# A nanobody against an archease domain, one mutation at a time

The surface this nanobody covers is mostly β-strand, with an adjoining loop, and mixes charged, polar and hydrophobic side chains. It belongs to an archease domain-containing protein from Candidatus Altarchaeales.

Target sequence: MEKFKFIDHISDLQFVAYGKTLNELFENCACAMFEGMMSEINVEEKFECSGNLISENLTDLLHDFLNELLFIFETEHRVFKKFIVDIKKNGNYNLNFIAAGDKSENYIVDVGIKGITYHGLSVEKKEIRGENFWEANVLCDI

Starting nanobody: DVQLVESGGGLVQPGGSLRLSCAASESISRFNFMAWYRQGPGEQRELVAVIWNNGNTKYADSVKGRFTISRDNAKNMVYLLMSNLRPEDTAVYYCNRSLLGPWGQGTQVTVSS

Modelled complex:
């Protein structure tokens, strides 16, 4: 199963991501977003950050997670290659993450993402041939 | 800089158990997470287990169900309880508060019959 694929879109950056678990799905969404901004695959892991997010539902959680990474990219000038996500539900969804990458100035950033929109944003559990997986559709405003 | 010292490694038979310890020179409650890594002969270092300050844990698929990470903030200690050990678990094990280093000397675990 592929991790994600980009979808042709008239004016914005769209991708669909997949994961066997919610953790993998969110990790793959983060990878897709940064790969959508850059074509460079040799991002080094020179620094890291971590954080925690809480949301009532998975769609808000994904929206907030990706926008948090964009905020760090914009304010701290960092691009990320590796993500470790852990999501637990106890009432609300609690997401812990670690992200590792490098200074954005060392790479060519071809596409500027203004934010993650709620338009078409989805996180769904699906079944193909008796196997369950998670799917997310994400539209990034550029 | 925090100093981290790994200990508790050794030679063990397949199916055996071992408890690794990581002693920190500073309060570990200040770190967002602590983790165990391992590096086998000729291999790249890989993440084994993570424990966040809120108590949540995550494990590599290869060790899930066999290894348990824990922490004792009062003693500034992080532990890795390893059970049902296999020859492929043979590696130098490292603890860290970072994915990137710096790395200590680690503690050798050898699983052989």
């Amino acid at each position: 199963m592929e991790k994600f694929k980009f979808i042709d879109h008239i004016s914005d950056l769209q991708f669909v991501a997949y994961g066997k678990t919610l953790n993998e799905l969110f990790e793959n969404c983060a990878c897709a977003m940064f790969e959508g901004m850059m074509s460079e695959i040799n991002v080094e892991e020179k620094f890291e950050c971590s954080g925690n997010l809480i949301s009532e539902n998975l769609t808000d959680l994904l929206h907030d997670f990706l926008n948090e990474l964009l905020f760090i990219f914009e304010t701290e000038h960092r691009v990320f290659k590796k993500f470790i996500v852990d999501i637990k539900k106890n009432g609300n969804y609690n997401l812990n993450f670690i992200a590792a990458g490098d200074k954005s100035e060392n790479y060519i950033v071809d596409v500027g993402i203004k934010g993650i929109t709620y338009h078409g944003l989805s996180v769904e559990k699906k079944e193909i041939r008796g196997e369950n997986f998670w799917e997310a559709n994400v539209l990034c405003d550029i | 800089d925090v100093q981290l010292v790994e200990s508790g490694g050794g030679l063990v038979q397949p199916g055996g158990s071992l408890r690794l310890s990581c002693a920190a020179s500073e309060s570990i409650s200040r770190f967002n997470f602590m983790a165990w890594y391992r590096q086998g002969p000729g291999e790249q270092r890989e993440l084994v287990a993570v424990i966040w300050n809120n108590g949540n844990t995550k494990y590599a698929d290869s060790v899930k169900g066999r290894f348990t990470i824990s922490r004792d903030n009062a003693k500034n200690m992080v532990y890795l309880l390893m059970s049902n050990l296999r020859p492929e678990d043979t590696a130098v094990y490292y603890c860290n508060r970072s994915l990137l280093g710096p790395w200590g000397q680690g503690t050798q675990v050898t699983v052989s019959s």

All structures and binding effects here are computed estimates, untested by experiment. Residues are numbered sequentially along each chain, without an antibody numbering scheme. Every mutation is in the nanobody, and each mutant is compared with its parent, the best design up to that point.

## 1. Phe33Tyr

Is the Phe33Tyr mutant predicted to outperform the starting design at binding?

Result: Yes, by a large margin. In CDR1, Phe33 rests against the target's Ser50 and Ile98. Tyrosine keeps both contacts and also reaches target Glu48, touching it and forming a hydrogen bond. The added hydroxyl, a good donor for a carboxylate, probably explains the gain. This mutant becomes the parent.

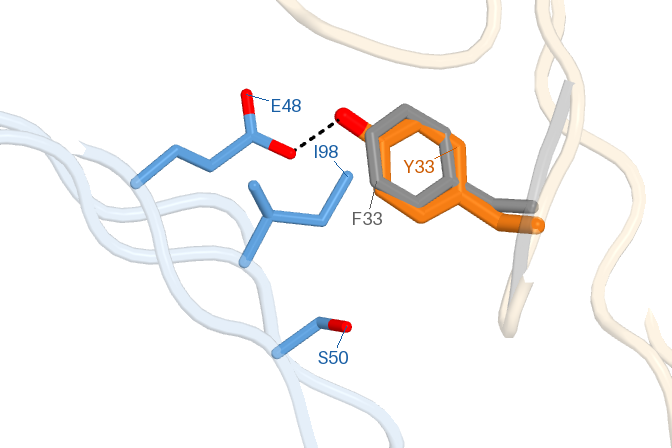
Phe33Tyr beside Glu48, Ser50 and Ile98, with the old side chain gray, the new one orange and target residues blue. These views use one predicted model apiece and draw its polar contacts as dashes; a bond that most other predictions lack is treated as absent in the text.

## 2. Asn32Asp

Is it true that Asn32Asp would leave predicted binding unaffected?

Result: No, it would rise. Asn32, also in CDR1, hydrogen-bonds to the target's Ser50. Aspartate retains the bond and fits more closely against that serine, perhaps because a carboxylate is a stronger acceptor than an amide. Asp32 joins Tyr33 in the parent.

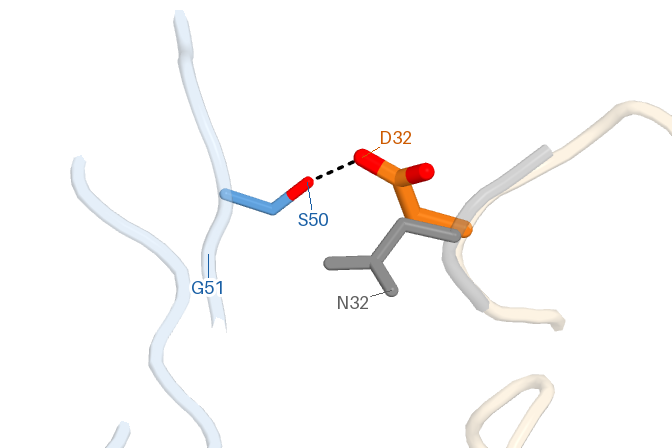
Asn32Asp near target Ser50 and Gly51.

## 3. Tyr33Pro

Does Tyr33Pro reduce predicted binding?

Result: Yes, sharply. Tyr33 hydrogen-bonds to the target's Glu48 and leans on Ile98, whereas the proline mutant cannot be placed reliably on the target. Proline lacks both the aromatic ring and the hydroxyl, and its constrained backbone may also distort CDR1.

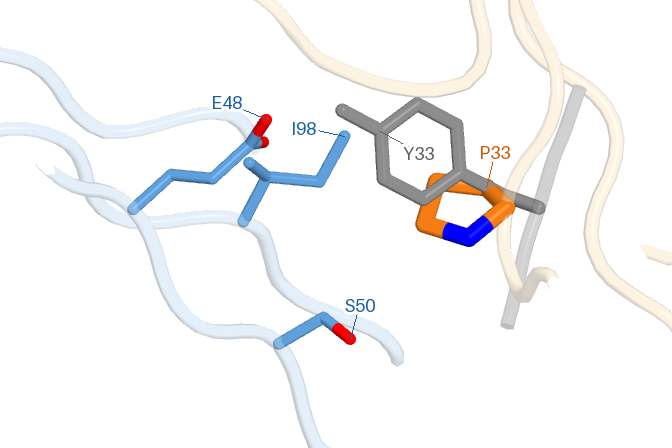
Tyr33Pro with target Glu48, Ser50 and Ile98.

## 4. Ser98Gly

Is the Ser98Gly mutant expected to bind better than the parent?

Result: No, it falls far short. The nanobody's Ser98, in CDR3, makes another hydrogen bond to target Glu48, while glycine hardly reaches that residue. Losing the hydroxyl is a likely cause, and a more flexible loop may add to the cost.

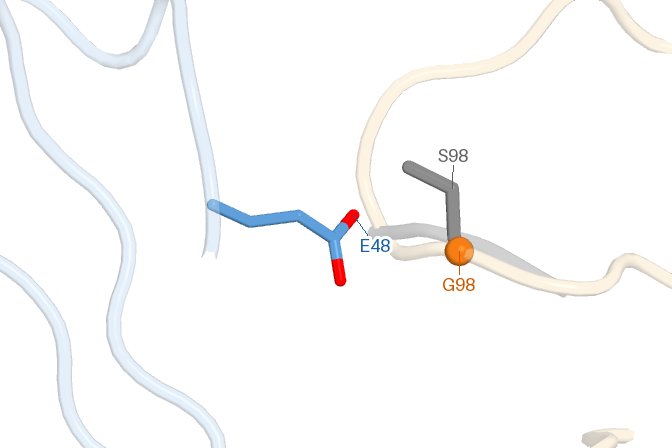
Ser98Gly next to target Glu48.

## 5. Asn56Asp

Would Asn56Asp leave modelled binding unaffected?

Result: Yes, essentially. Asn56 in CDR2 lies against the target's Lys88. Aspartate instead hydrogen-bonds to target Asn94 and Asn96, but brings its negative charge close to Asp86. The new bonds and the repulsion may roughly cancel. The parent keeps Asn56.

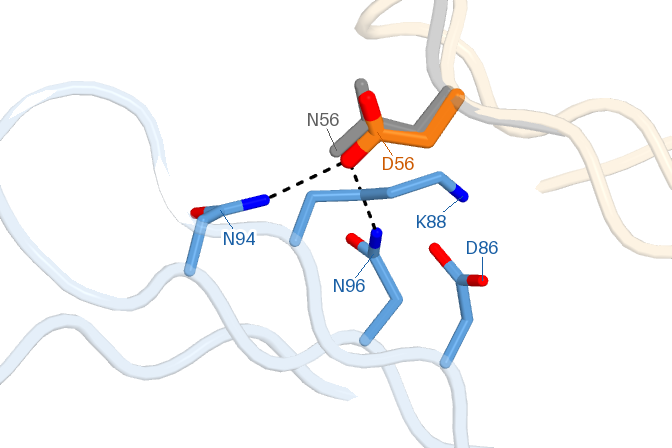
Asn56Asp among target Asp86, Lys88, Asn94 and Asn96.

## 6. Leu99Ala

Does Leu99Ala weaken predicted binding?

Result: Yes, greatly. Leu99 in CDR3 covers the target's Ile84 and Ile98 while its backbone hydrogen-bonds to Glu48. Alanine preserves the backbone bond but reaches neither isoleucine, and the neighboring Ser98 loses its own bond to Glu48. Leucine therefore seems both to bury a hydrophobic patch and to steady the loop.

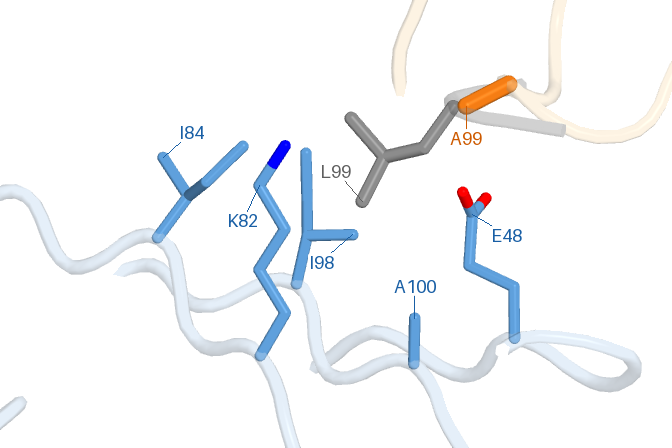
Leu99Ala with target Glu48, Lys82, Ile84, Ile98 and Ala100.

## 7. Tyr33Ser

Does the Tyr33Ser mutant outperform the parent in predicted binding?

Result: No, it does far worse. Serine still touches the target's Ile98 but loses Glu48, suggesting that a hydroxyl needs tyrosine's reach to be useful here. Elsewhere, the nanobody's Leu100 loses contact with target Lys46. New interactions, from nanobody Trp52 to target Phe97 and from nanobody Asn56 to target Asn96, do not compensate.

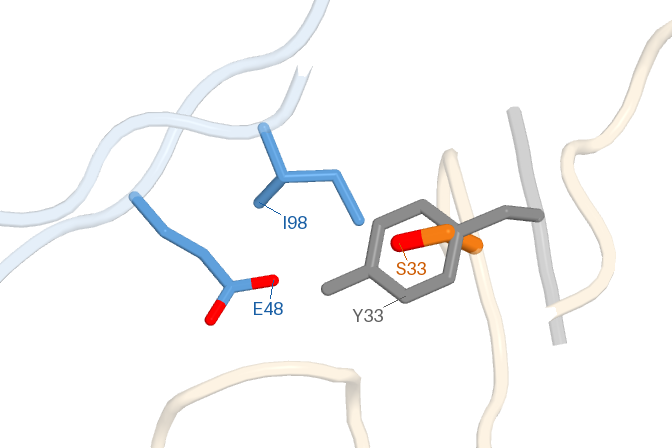
Tyr33Ser with target Glu48 and Ile98.

## 8. Tyr33Phe

Is it true that Tyr33Phe would make no difference to computed binding?

Result: No, it would drop. Restoring the original phenylalanine, now beside Asp32, keeps the ring against the target's Ile98 but gives up the hydrogen bond and contact with Glu48. The loss is smaller than with serine, which suggests that ring and hydroxyl each contribute.

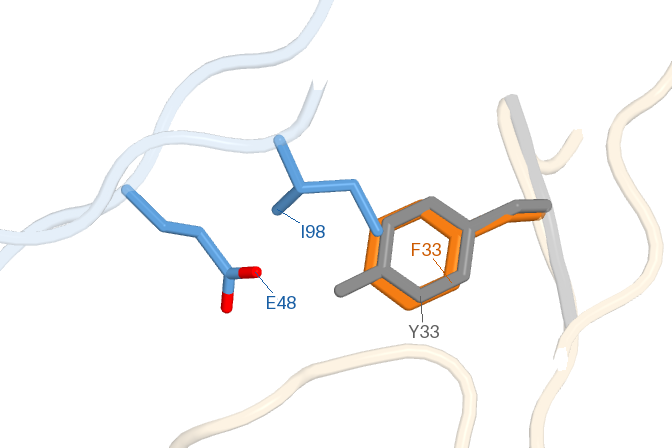
Tyr33Phe with target Glu48 and Ile98.

## 9. Arg97Glu

Does Arg97Glu reduce expected binding?

Result: No, it holds about level. At this CDR3 position, both arginine and glutamate only graze the target's Glu48. Reversing a charge near an acidic residue could be costly, but this side chain appears too peripheral to matter. Arg97 stays.

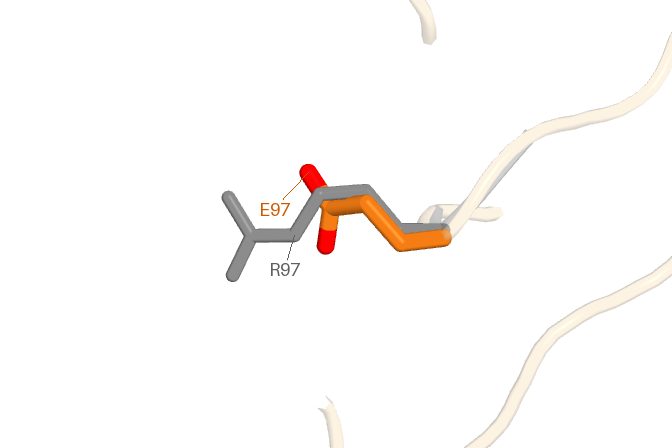
Arg97Glu, with no target residue close enough to be drawn.

## 10. Leu100Trp

Is the Leu100Trp mutant predicted to beat the parent at binding?

Result: No, it trails by a wide margin. Leu100 in CDR3 nestles against the target loop of Glu45, Lys46 and Phe47. With tryptophan, modelling finds no dependable arrangement of the complex. The large, rigid indole may not fit there, although no reliable contacts are available to confirm this.

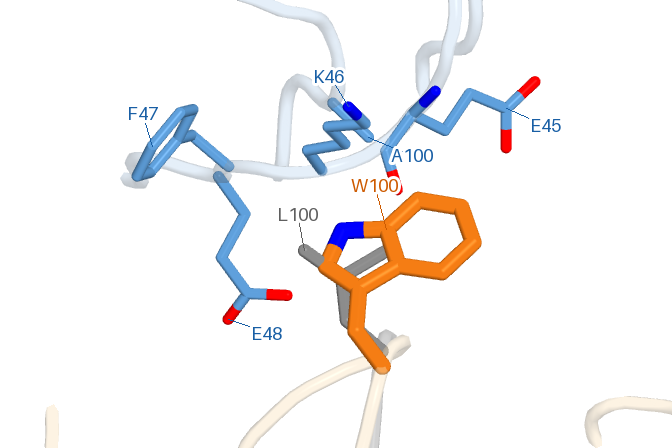
Leu100Trp with target Glu45, Lys46, Phe47, Glu48 and Ala100.

## 11. Lys58Leu

Would Lys58Leu leave predicted binding unchanged?

Result: No, it would increase. Lys58 in CDR2 forms a salt bridge with the target's Glu27, hydrogen-bonds to the Val85 backbone, and touches Ile84 and Asp86. Leucine keeps only the Asp86 contact, so the contacts do not explain the gain. Possibly lysine's polar bonds fail to repay the cost of stripping water from its charge. The parent now carries Asp32, Tyr33 and Leu58.

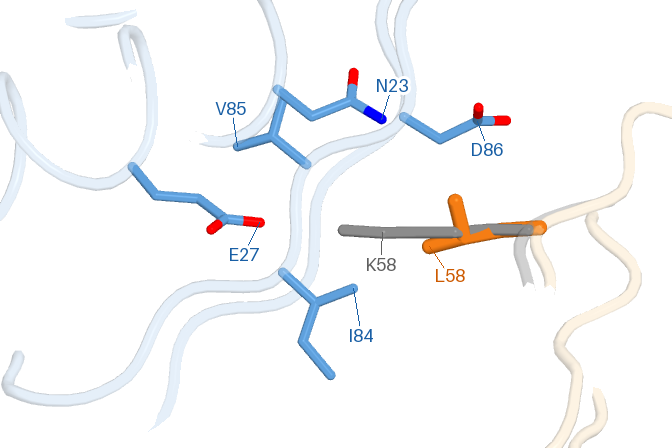
Lys58Leu with target Asn23, Glu27, Ile84, Val85 and Asp86.

## 12. Trp52Asn

Does Trp52Asn lower modelled binding?

Result: Yes, steeply. Trp52 in CDR2 spreads over the target's Asp86, Asn96, Phe97 and Ile98, and hydrogen-bonds to Asp86. The asparagine mutant has no reliable position on the target. A small amide can donate a hydrogen bond, but probably cannot replace so broad a surface.

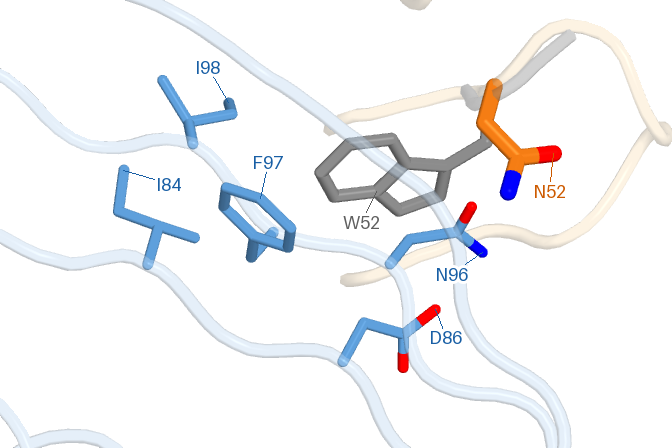
Trp52Asn laid onto the parent's pose, with target Ile84, Asp86, Asn96, Phe97 and Ile98.

## 13. Leu99Trp

Is the Leu99Trp mutant expected to outperform the parent at binding?

Result: No, it underperforms. Tryptophan retains leucine's backbone bond to the target's Glu48 and its contacts with Lys82, Ile84 and Ile98, and adds Ala100. Those contacts do not account for the loss. Together with the larger drop for alanine, it suggests a patch that needs filling but suits leucine's size and shape.

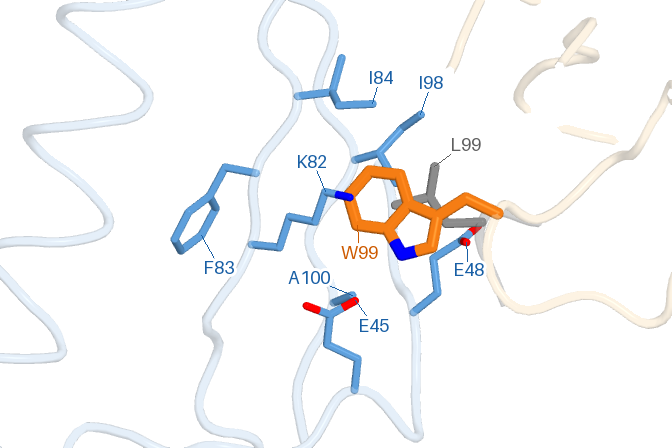
Leu99Trp with target Glu45, Glu48, Lys82, Phe83, Ile84, Ile98 and Ala100.

## 14. Ser98Val

Is it true that predicted binding would be unaffected by Ser98Val?

Result: No, it would fall. Valine sits against the target's Glu48 but cannot make serine's hydrogen bond. It costs less than glycine did, so a side chain seems worth something here, and a hydroxyl facing the carboxylate worth more.

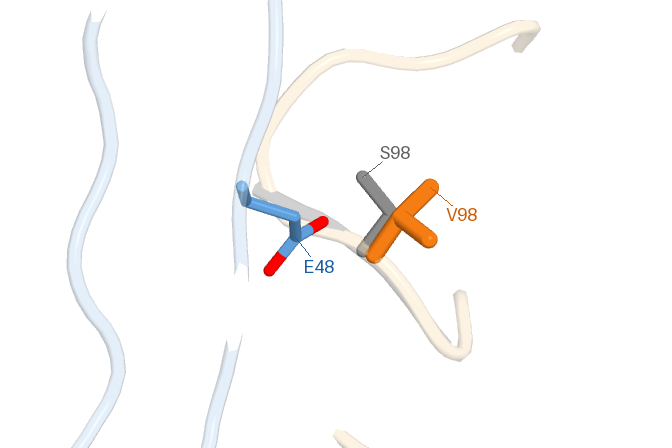
Ser98Val next to target Glu48.

## 15. Trp52Met

Does Trp52Met reduce computed binding?

Result: Yes, heavily. As with asparagine, the complex cannot be modelled with confidence. Methionine is hydrophobic, but offers neither the flat ring that spans the target's Asn96, Phe97 and Ile98 nor a donor for Asp86. Neither polarity nor hydrophobicity alone appears sufficient at position 52.

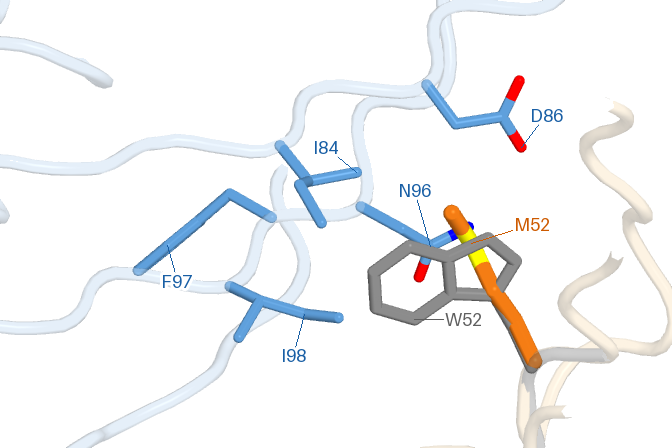
Trp52Met laid onto the parent's pose, with target Ile84, Asp86, Asn96, Phe97 and Ile98.

## 16. Tyr33Arg

Does the Tyr33Arg mutant surpass the parent in predicted binding?

Result: No, it lags far behind. Arginine replaces the hydrogen bond to the target's Glu48 with a salt bridge and still touches Ile98, but leaves Ser50. The nanobody's Asp32 also loses its close fit against Ser50, and its Asn54 loses a hydrogen bond to target Asn96. A complementary charge apparently cannot make up for the ring's shape.

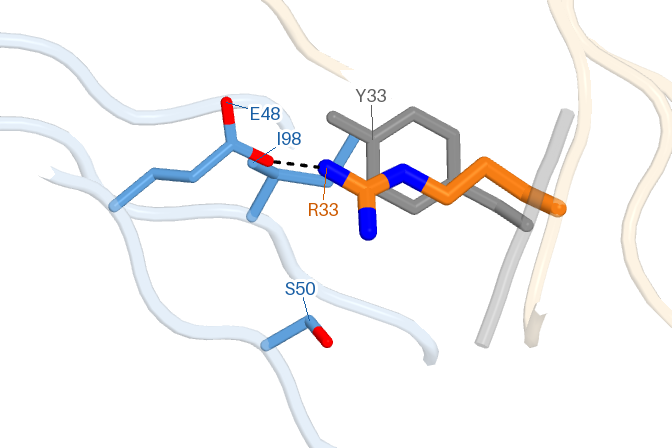
Tyr33Arg with target Glu48, Ser50 and Ile98.

## 17. Leu58Tyr

Would Leu58Tyr leave expected binding unaffected?

Result: No, it would decline. Tyrosine keeps leucine's contact with the target's Asp86 and adds Ile84, so lost contacts are not the explanation. A bulky ring may simply sit less comfortably here than a compact aliphatic side chain.

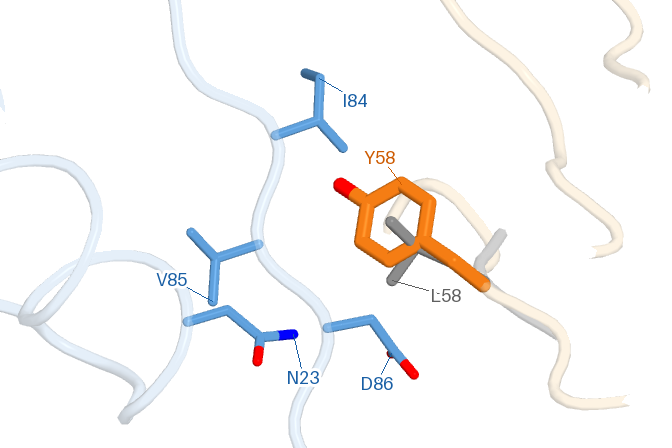
Leu58Tyr with target Asn23, Ile84, Val85 and Asp86.

## 18. Leu58Glu

Does Leu58Glu reduce predicted binding?

Result: Yes, it does. Glutamate still touches the target's Asp86 and gains a salt bridge with Lys88, but places two negative charges close together. The nanobody's Asn54 also loses its bond to target Asn96. Repulsion from Asp86 may outweigh the bridge, though lysine also trails leucine, hinting that either charge is costly here.

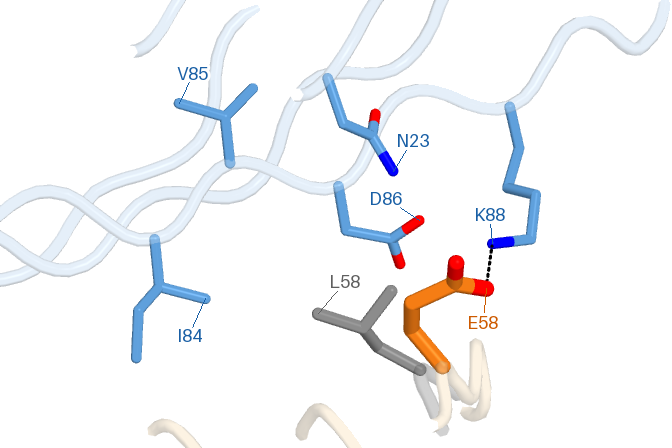
Leu58Glu with target Asn23, Ile84, Val85, Asp86 and Lys88.

## The final design

The best design is the Lys58Leu mutant, which also carries Phe33Tyr and Asn32Asp. It is predicted to bind far better than the starting nanobody, with a confidently modelled interface.

Final sequence: DVQLVESGGGLVQPGGSLRLSCAASESISRFDYMAWYRQGPGEQRELVAVIWNNGNTLYADSVKGRFTISRDNAKNMVYLLMSNLRPEDTAVYYCNRSLLGPWGQGTQVTVSS

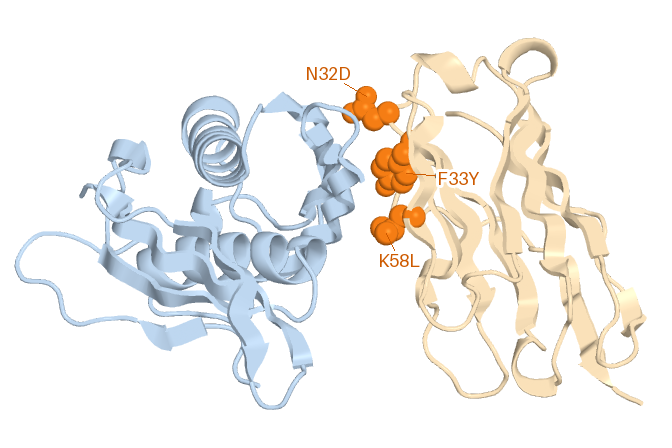
The whole final complex, with the target pale blue, the nanobody pale orange and the side chains that differ from the start as orange spheres.

## What this target wants from a binder

The predictions favor hydrogen bonds around the target's Glu48, supplied by the nanobody's Tyr33, its Ser98 and the backbone of Leu99. Position 33 does best with both an aromatic ring and a hydroxyl. Next to it, aspartate is preferred over asparagine at position 32, facing target Ser50.

They also favor well-fitted cover for the target's hydrophobic residues. Nanobody Trp52 lies across Phe97 and Ile98 while bonding to Asp86, Leu99 covers Ile84 and Ile98, and Leu100 fits the loop from Glu45 to Phe47. At position 58, compact, uncharged leucine leads lysine, tyrosine and glutamate. Positions 56 and 97 each tolerate the one acidic replacement tried.

The modelled outcomes argue against shrinking nanobody positions 33, 52 or 99, removing the hydroxyl at 33 or 98, and putting tryptophan at 99 or 100. They also discourage choosing a residue for its salt bridge alone: Arg33, Lys58 and Glu58 each form one, and each is predicted to bind less well than the uncharged residue in the final design.